# Changing an antibody's interface with Stard4

The target is mouse StAR-related lipid transfer protein 4 (Stard4): ASISTKLQNTLIQYHSIKEDEWRVAKKVKDVTVWRKPSEEFNGYLYKAQGVMDDVVNNVIDHIRPGPWRLDWDRLMTSLDVLEHFEENCCVMRYTTAGQLLNIISPREFVDFSYTVGYEEGLLSCGVSVEWSETRPEFVRGYNHPCGWFCVPLKDSPSQSLLTGYIQTDLRGMIPQSAVDTAMASTLANFYSDLRKGLR

The starting antibody Fv, numbered sequentially along each chain: VH: QVQLQESGPGLVKPSQTLSLTCTVSGYSISSGYYWGWIRQHPGKGLEWIGSIYHSGSTYYNPSLKSLVTISADTSKNQFSLKLSSVTAADTAVYYCAREVDYYFSEGYMDVWGQGTTVTVSS VL: DIQMTQSPSSVSASVGDRVTITCKASQGINSYLAWYQQKPGKAPEPLIYAASYLQSGVPSRFSGSGSGTDFTLTISSLQPEDFATYYCQQSYSTPYTFGQGTKLEIK

Co-folded model of the target and the binder:
Amino acid sequence: ASISTKLQNTLIQYHSIKEDEWRVAKKVKDVTVWRKPSEEFNGYLYKAQGVMDDVVNNVIDHIRPGPWRLDWDRLMTSLDVLEHFEENCCVMRYTTAGQLLNIISPREFVDFSYTVGYEEGLLSCGVSVEWSETRPEFVRGYNHPCGWFCVPLKDSPSQSLLTGYIQTDLRGMIPQSAVDTAMASTLANFYSDLRKGLR
Amino acid sequence: QVQLQESGPGLVKPSQTLSLTCTVSGYSISSGYYWGWIRQHPGKGLEWIGSIYHSGSTYYNPSLKSLVTISADTSKNQFSLKLSSVTAADTAVYYCAREVDYYFSEGYMDVWGQGTTVTVSS
Amino acid sequence: DIQMTQSPSSVSASVGDRVTITCKASQGINSYLAWYQQKPGKAPEPLIYAASYLQSGVPSRFSGSGSGTDFTLTISSLQPEDFATYYCQQSYSTPYTFGQGTKLEIK
Repeated sequence: ASISTKLQNTLIQYHSIKEDEWRVAKKVKDVTVWRKPSEEFNGYLYKAQGVMDDVVNNVIDHIRPGPWRLDWDRLMTSLDVLEHFEENCCVMRYTTAGQLLNIISPREFVDFSYTVGYEEGLLSCGVSVEWSETRPEFVRGYNHPCGWFCVPLKDSPSQSLLTGYIQTDLRGMIPQSAVDTAMASTLANFYSDLRKGLR
Repeated sequence: QVQLQESGPGLVKPSQTLSLTCTVSGYSISSGYYWGWIRQHPGKGLEWIGSIYHSGSTYYNPSLKSLVTISADTSKNQFSLKLSSVTAADTAVYYCAREVDYYFSEGYMDVWGQGTTVTVSS
Repeated sequence: DIQMTQSPSSVSASVGDRVTITCKASQGINSYLAWYQQKPGKAPEPLIYAASYLQSGVPSRFSGSGSGTDFTLTISSLQPEDFATYYCQQSYSTPYTFGQGTKLEIK
């Protein structure tokens, strides 16, 4: 409860950051990715935005922990719900594929996930939590407060605007230039993969 | 083993519509990737025309003056290019290509067709 | 649109030479750059993606470097099959754009 309120307030604060604080990192196929230095760790807070050709509920249902995520997200290799608190919050453990010829080796994350209303849409957000069980085939990463805002487009009721905030500490010994390249590409690919996975 | 093959008329008259088809073998266009058209002008090099995802989503180069339409026919494993109202400036070798759609090679053309020469002349 | 400018336009070299080709973007593109090789009468073939990563099957004498606006393709010891035209392409933003090409000729 207190984690969910703090997490929600943090994401709303990120959503209020003025446009001139962001620098463009990639802009392809109607998706723009920006970044700025993170206040949480030595790295970047990324912002991404693009229009989805679906309604808010279906878009967020494909992002939040659930049965659809592994069908479309090519980076995510497994997802387990470890603890289920309420319909809208859980602790999940997920893994990601290796990237850049395994320069970024497979990662695992254990995240608190919380979905809540935001304006006429939804916010699905998360943050990594402490979890003592580790597995030797994965590097344990850490997601600082992150999330996806999805609101309907005013003049287009079958579409929604999806805005994400991501700040991931991949941990391990990875060159910073590889991290920077991977994060912006991963966010752009998130949109393209999600668009292909929505019916 | 993935192969792309362009087909269509090599000569088109000004103001007519240029129509090309790319036939894909060794991979189903409904299984992923974007499918694109690139042309190569004599002395001007390569120009990206546009790309399509098999479900119909298209992205076009806004600098082209002709009306561009790219479409896909998944039942024939083909995708097509139409350019309306062509001029001599549209004379080029036209390539179809597979555009990578994930990770760090997004936007990179990893398989190309052999190319087909199209001349716009009266 | 992002303009990609290659230099030199052409270069003459001998088998065994080290050759460097440059590509400059009109604005920062991070590392979202690819290189292609095109032999006469053939389609371009992929060489390098993400500025420095070799496509599968590409010989190790090819290497790429750079980020931001300035990029290089280096061939450490030319072989006869390397005489071709080389193109860079940015994938930082759509529309994707290509350099005008660098022709590598036998001396």

Every structure and effect described here rests on a computed assessment of the interface, not on measurement.

## Trial 1

Q: VH Tyr103 contacts target Leu75 and Asn189, while VH Phe104 lies against target Gln99, Leu100, Thr181, Ala182 and Ser185. What do VH Tyr103Trp and Phe104Asp do?

A: The ranking barely moves, so the starting design remains the incumbent. VH Trp103 touches target Arg74, Leu75, Ala97 and Gln99. VH Asp104 hydrogen-bonds to the target's Leu100 backbone, perhaps offsetting lost packing.

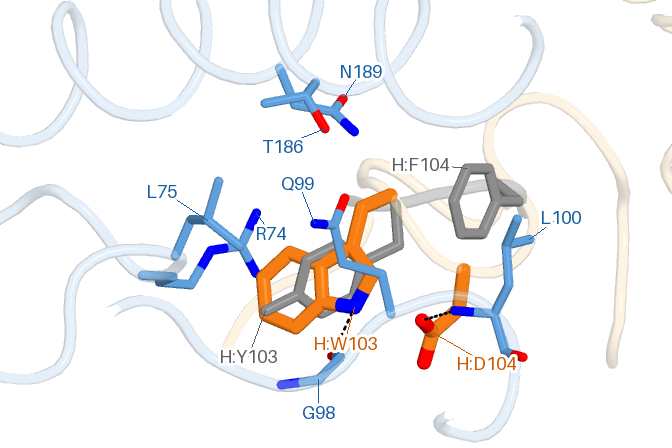
VH Tyr103Trp and Phe104Asp near target Arg74 and Leu100, with old side chains gray, new ones orange and target residues blue. Dashes in these pictures mark polar contacts in a single prediction; only those that persist from model to model count as bonds in the text.

## Trial 2

Q: VH Ser57 has no steady contact, VH Phe104 covers the patch around target Leu100, and VL Ser93 touches target Lys27. How do VH Ser57Glu, VH Phe104Asp and VL Ser93Glu fare?

A: They rank about level with the incumbent, which stays. VH Glu57 only grazes target Arg195 and its neighbors, VH Asp104 touches target Leu100, and VL Glu93 touches target Lys27. None forms a salt bridge, which may explain the tie.

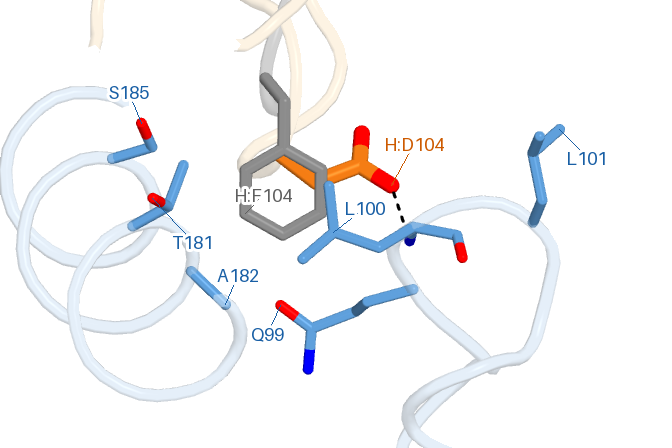
VH Phe104Asp near target Gln99, Leu100 and Thr181.

## Trial 3

Q: VL Tyr53 rests on target Leu100 and Ile103. What follows from VL Tyr53Val?

A: The design ranks lower and is dropped. Valine touches target Leu101 instead, and VL Asn30, Tyr32 and Thr94 lose hydrogen bonds. It is probably too short to cover this hydrophobic patch as the ring does.

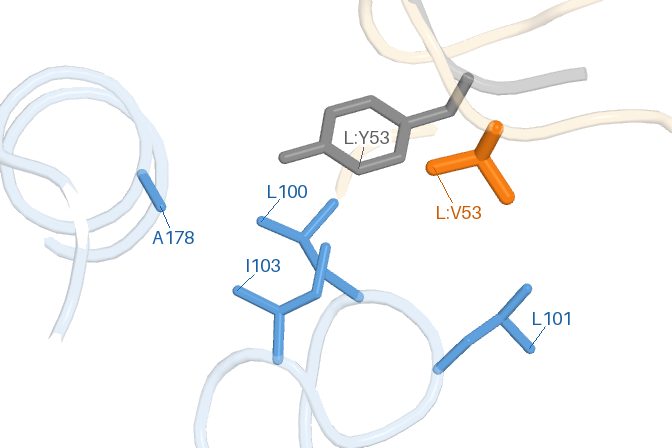
VL Tyr53Val near target Leu100, Leu101 and Ile103.

## Trial 4

Q: VH Tyr103 and Phe104 still contact the target around Leu75 and Leu100. What about VH Tyr103Leu with Phe104Trp?

A: The pair comes out ahead in the prediction and is kept. VH Leu103 meets target Gln99 and Asn189, VH Trp104 meets target Gln99 and Leu100, and VL Tyr53 gains target Leu101. Better hydrophobic packing is plausible, though neither change is isolated.

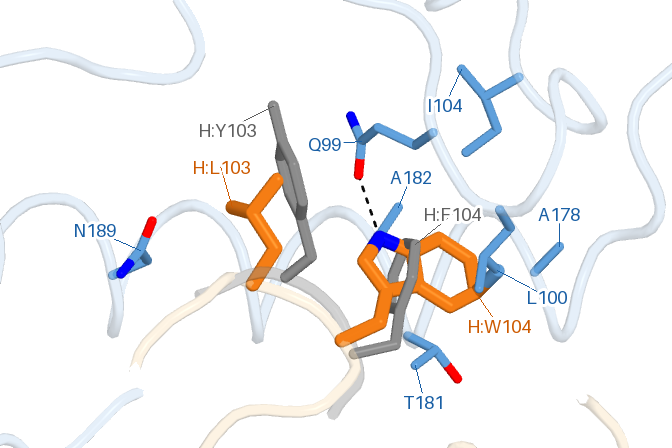
VH Tyr103Leu and Phe104Trp near target Gln99, Leu100 and Asn189.

## Trial 5

Q: VL Tyr32 touches target Lys26 and hydrogen-bonds to Thr181 and Ser185; VL Tyr96 hydrogen-bonds to target Lys29. What happens with VL Tyr32Asn and Tyr96Glu?

A: The modelled interaction gets far weaker, and the incumbent stays. The antibody cannot be placed reliably, so no new contacts can be read. Losing both rings and their hydrogen bonds may be responsible.

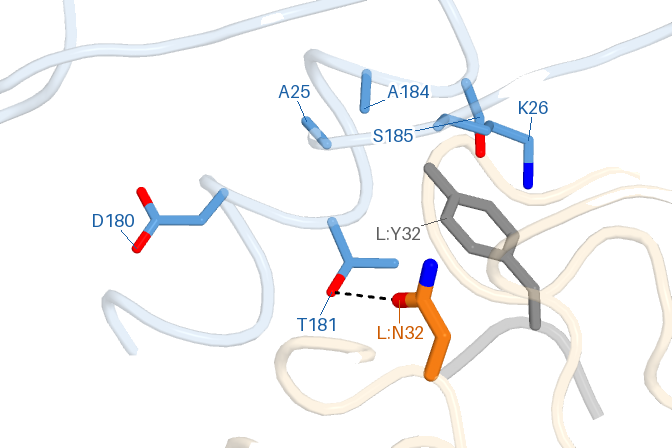
VL Tyr32Asn with target Lys26, Thr181 and Ser185.

## Trial 6

Q: VH Tyr102 leans on target Arg74. How does VH Tyr102Ser compare?

A: The prediction is essentially unchanged, and the change is not kept. Serine only brushes target Arg74, but the antibody shifts and VH Leu103 takes up that contact. The ring seems dispensable.

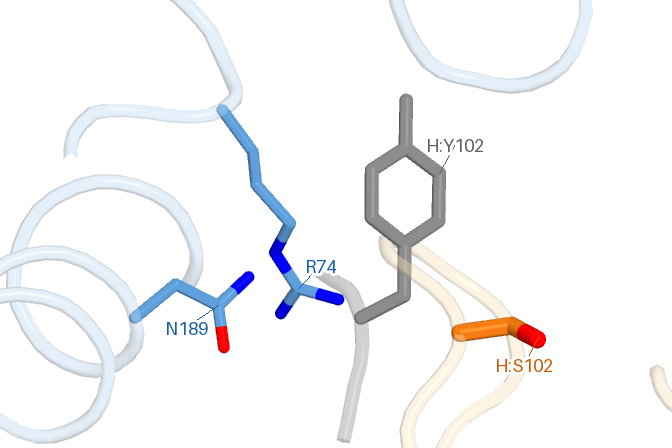
VH Tyr102Ser near target Arg74 and Asn189.

## Trial 7

Q: VH Leu103 touches target Gln99 and Asn189, VH Trp104 touches target Gln99 and Leu100, and VH Ser105 has no stable partner. What do VH Leu103Tyr, Trp104Glu and Ser105Gly do?

A: They are expected to reduce affinity and are discarded. VH Tyr103 touches target Gln99, VH Glu104 hydrogen-bonds to the target's Leu100 backbone, and VH Gly105 stays unengaged. The cost may lie elsewhere: VH Asp101 loses its salt bridge to target Lys196, and VL Tyr32 its hydrogen bonds to target Ser185.

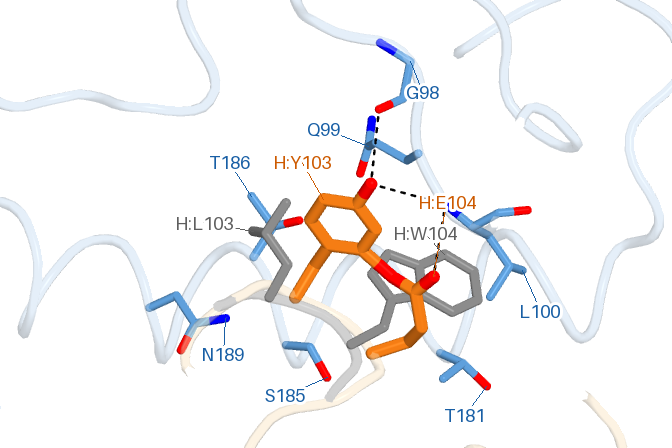
VH Leu103Tyr and Trp104Glu near target Gln99 and Leu100.

## Trial 8

Q: VH Leu103 contacts target Gln99 and Asn189, and VL Tyr92 runs along target Val24 to Lys27. What results from VH Leu103Tyr with VL Tyr92Trp?

A: This design ranks higher and becomes the incumbent. VH Tyr103 contacts target Arg74, Thr186 and Asn189. VL Trp92 hydrogen-bonds to target Ala25 and Lys26 and reaches Thr181 and Ala184. Its larger ring may help by bridging strand and helix, but the credit cannot be divided.

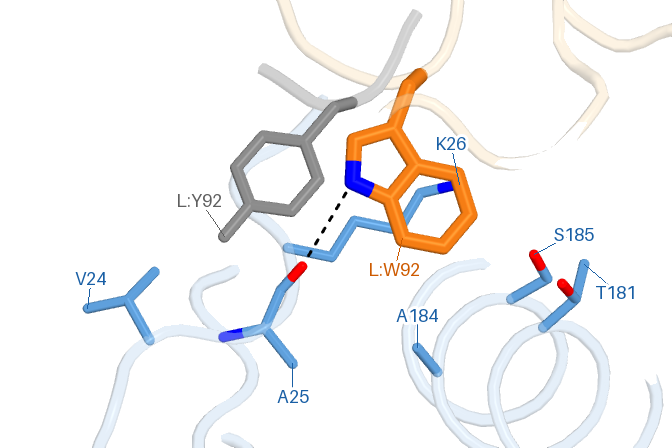
VL Tyr92Trp near target Ala25, Lys26, Thr181 and Ala184.

## Trial 9

Q: VH Asp101 hydrogen-bonds to target Arg74 and pairs with Lys196, VH Trp104 covers the patch around target Leu100, and VL Trp92 spans target Lys26 and Thr181. How do VH Asp101Glu, VH Trp104Asp and VL Trp92Tyr fare?

A: They come out far behind in the prediction, leaving the incumbent in place. The pose shifts, VH Asp104 scarcely reaches target Leu100, and VL Tyr92 returns to the strand. VH Glu101 forms salt bridges with target Arg74 and Lys196 but approaches the like-charged Asp193. Its extra length may displace the loop, although it is not tested alone.

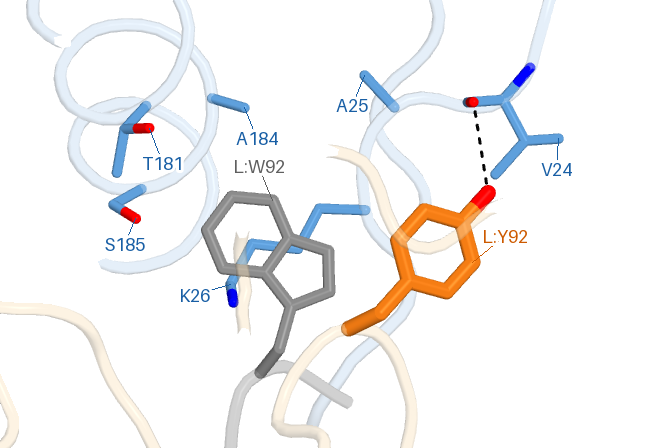
VL Trp92Tyr near target Val24, Lys26 and Thr181.

## Trial 10

Q: VH Tyr102 now only grazes target Arg74, while VH Trp104 and VL Trp92 retain their contacts around target Leu100 and Lys26. What about VH Tyr102Ser, VH Trp104Asp and VL Trp92Tyr?

A: The modelled interaction gets stronger, and all three carry forward. The VH Ser102 backbone hydrogen-bonds to target Asn189, VH Asp104 bonds to the target's Leu100 backbone, and VL Tyr92 follows the strand.

Trial 9 shares two of these changes, which points to VH Asp101Glu as its liability, though VH Ser102 may also help here. VH Asp101 now nears target Asp193 too, so repulsion alone seems not to explain the difference.

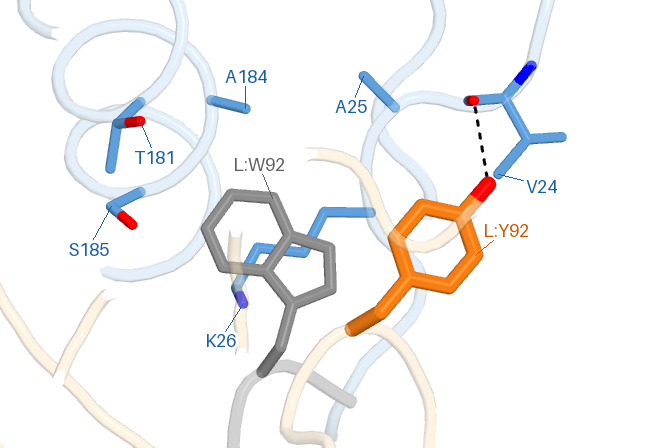
VL Trp92Tyr near target Val24, Ala25 and Lys26.

## Trial 11

Q: VH Ser57 lacks a steady partner, VH Ser105 skims target Asn189, and VL Tyr92 lines target Val24 to Lys27. What do VH Ser57Asn, VH Ser105Val and VL Tyr92Trp do?

A: They are expected to enhance affinity slightly and are kept. VH Asn57 touches target Arg195, VH Val105 makes no lasting contact, and VL Trp92 again reaches target Thr181 and Ala184. The added helix contacts may narrowly outweigh hydrogen bonds lost elsewhere.

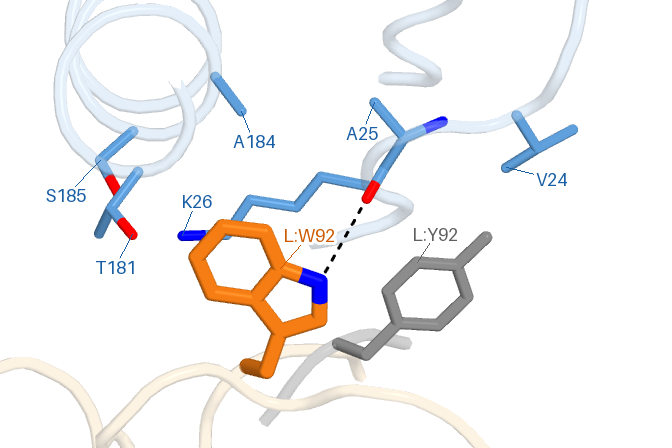
VL Tyr92Trp near target Lys26, Thr181 and Ala184.

## Trial 12

Q: VL Gly28 has no stable contact, VL Asn30 hydrogen-bonds to target Thr181, and VL Ser93 to the target's Lys27 backbone. What follows from VL Gly28Glu, Asn30Tyr and Ser93Tyr?

A: The design ranks slightly higher and replaces the incumbent. VL Tyr30 lies against target Asp180 and Thr181, and VL Tyr93 against target Lys26 and Lys27, while VL Glu28 remains unengaged. Broader aromatic packing may repay the lost hydrogen bonds.

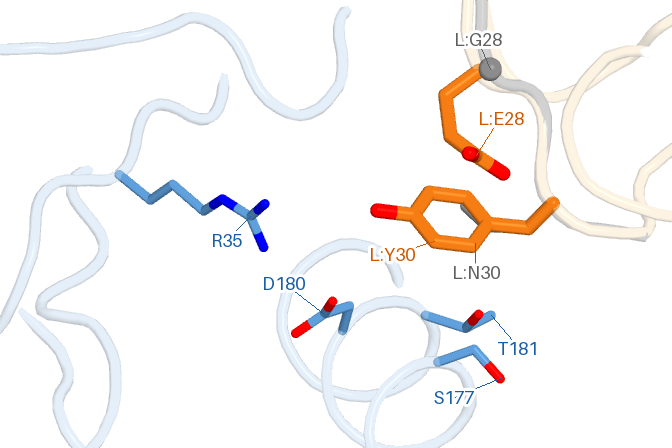
VL Asn30Tyr and Gly28Glu with target Arg35, Asp180 and Thr181.

## Trial 13

Q: VL Tyr32 now only brushes target Lys26, Thr181 and Ser185. How does VL Tyr32Glu compare?

A: It ranks about the same and is not adopted. Glutamate finds no steady partner, so the ring seems unnecessary by now. That casts some suspicion on VL Tyr96Glu in trial 5, although VL Tyr32 is more engaged there and receives a different replacement.

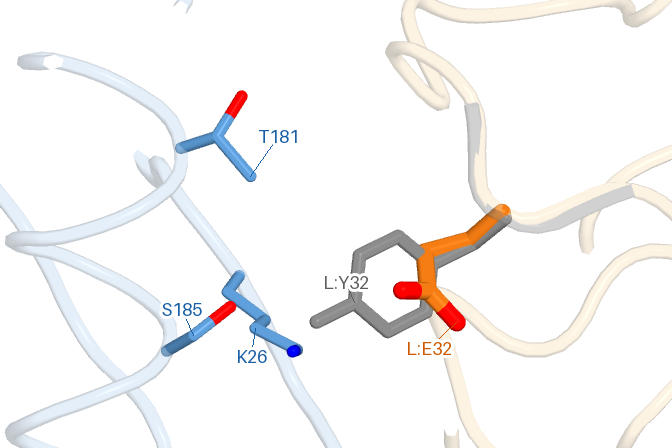
VL Tyr32Glu with target Lys26, Thr181 and Ser185.

## Trial 14

Q: VH Glu106 forms a salt bridge with target Lys26. What does VH Glu106Gln do?

A: Predicted affinity holds roughly steady, and the incumbent stays. Glutamine hydrogen-bonds to target Asn189, possibly compensating for the lost charge pair.

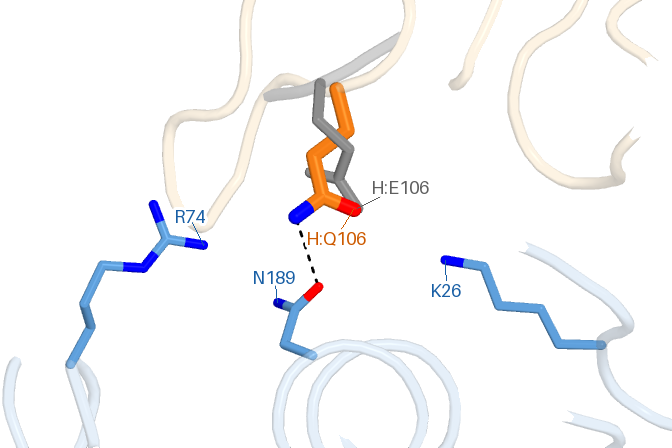
VH Glu106Gln near target Lys26 and Asn189.

## What the predictions favor

The best design comes from trial 12 and ranks far higher than the start: VH: QVQLQESGPGLVKPSQTLSLTCTVSGYSISSGYYWGWIRQHPGKGLEWIGSIYHSGNTYYNPSLKSLVTISADTSKNQFSLKLSSVTAADTAVYYCAREVDSYDVEGYMDVWGQGTTVTVSS VL: DIQMTQSPSSVSASVGDRVTITCKASQEIYSYLAWYQQKPGKAPEPLIYAASYLQSGVPSRFSGSGSGTDFTLTISSLQPEDFATYYCQQSWYTPYTFGQGTKLEIK

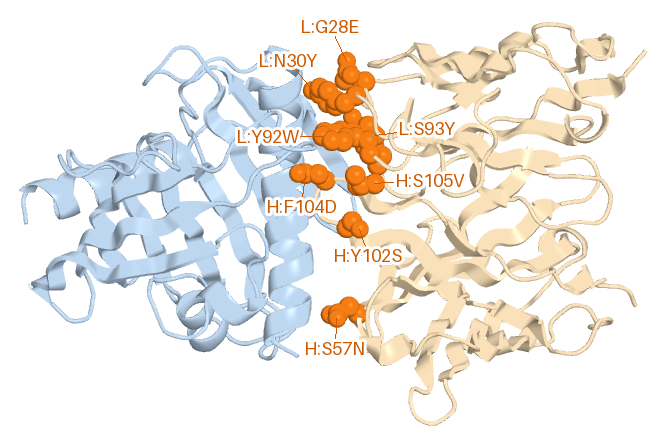
The final complex, with Stard4 pale blue, the antibody pale orange and side chains that differ from the start as orange spheres.

The predictions favor acidic and aromatic partners for the target's basic residues. VH Asp101 pairs with target Arg74 and Lys196, VH Glu99 and VL Tyr96 hold target Lys29, and VL Thr94 bonds backbone to backbone with target Lys27.

Large rings suit the surrounding surface. VL Trp92 spans strand and helix, flanked by VL Tyr30 and Tyr93, while VL Tyr53 covers target Leu101 and VH Tyr103 meets target Arg74 and Leu75. Most of this evidence comes from combined changes, and VL Tyr92 and VH Leu103 also appear in improved designs. VH position 104 can engage target Leu100 through either aromatic packing or an aspartate's hydrogen bond.

VH positions 102 and 106 tolerate the neutral polar replacements tried. The predictions argue against shrinking VL Tyr53 to valine, combining VL Tyr32Asn with Tyr96Glu and, less certainly, lengthening VH Asp101.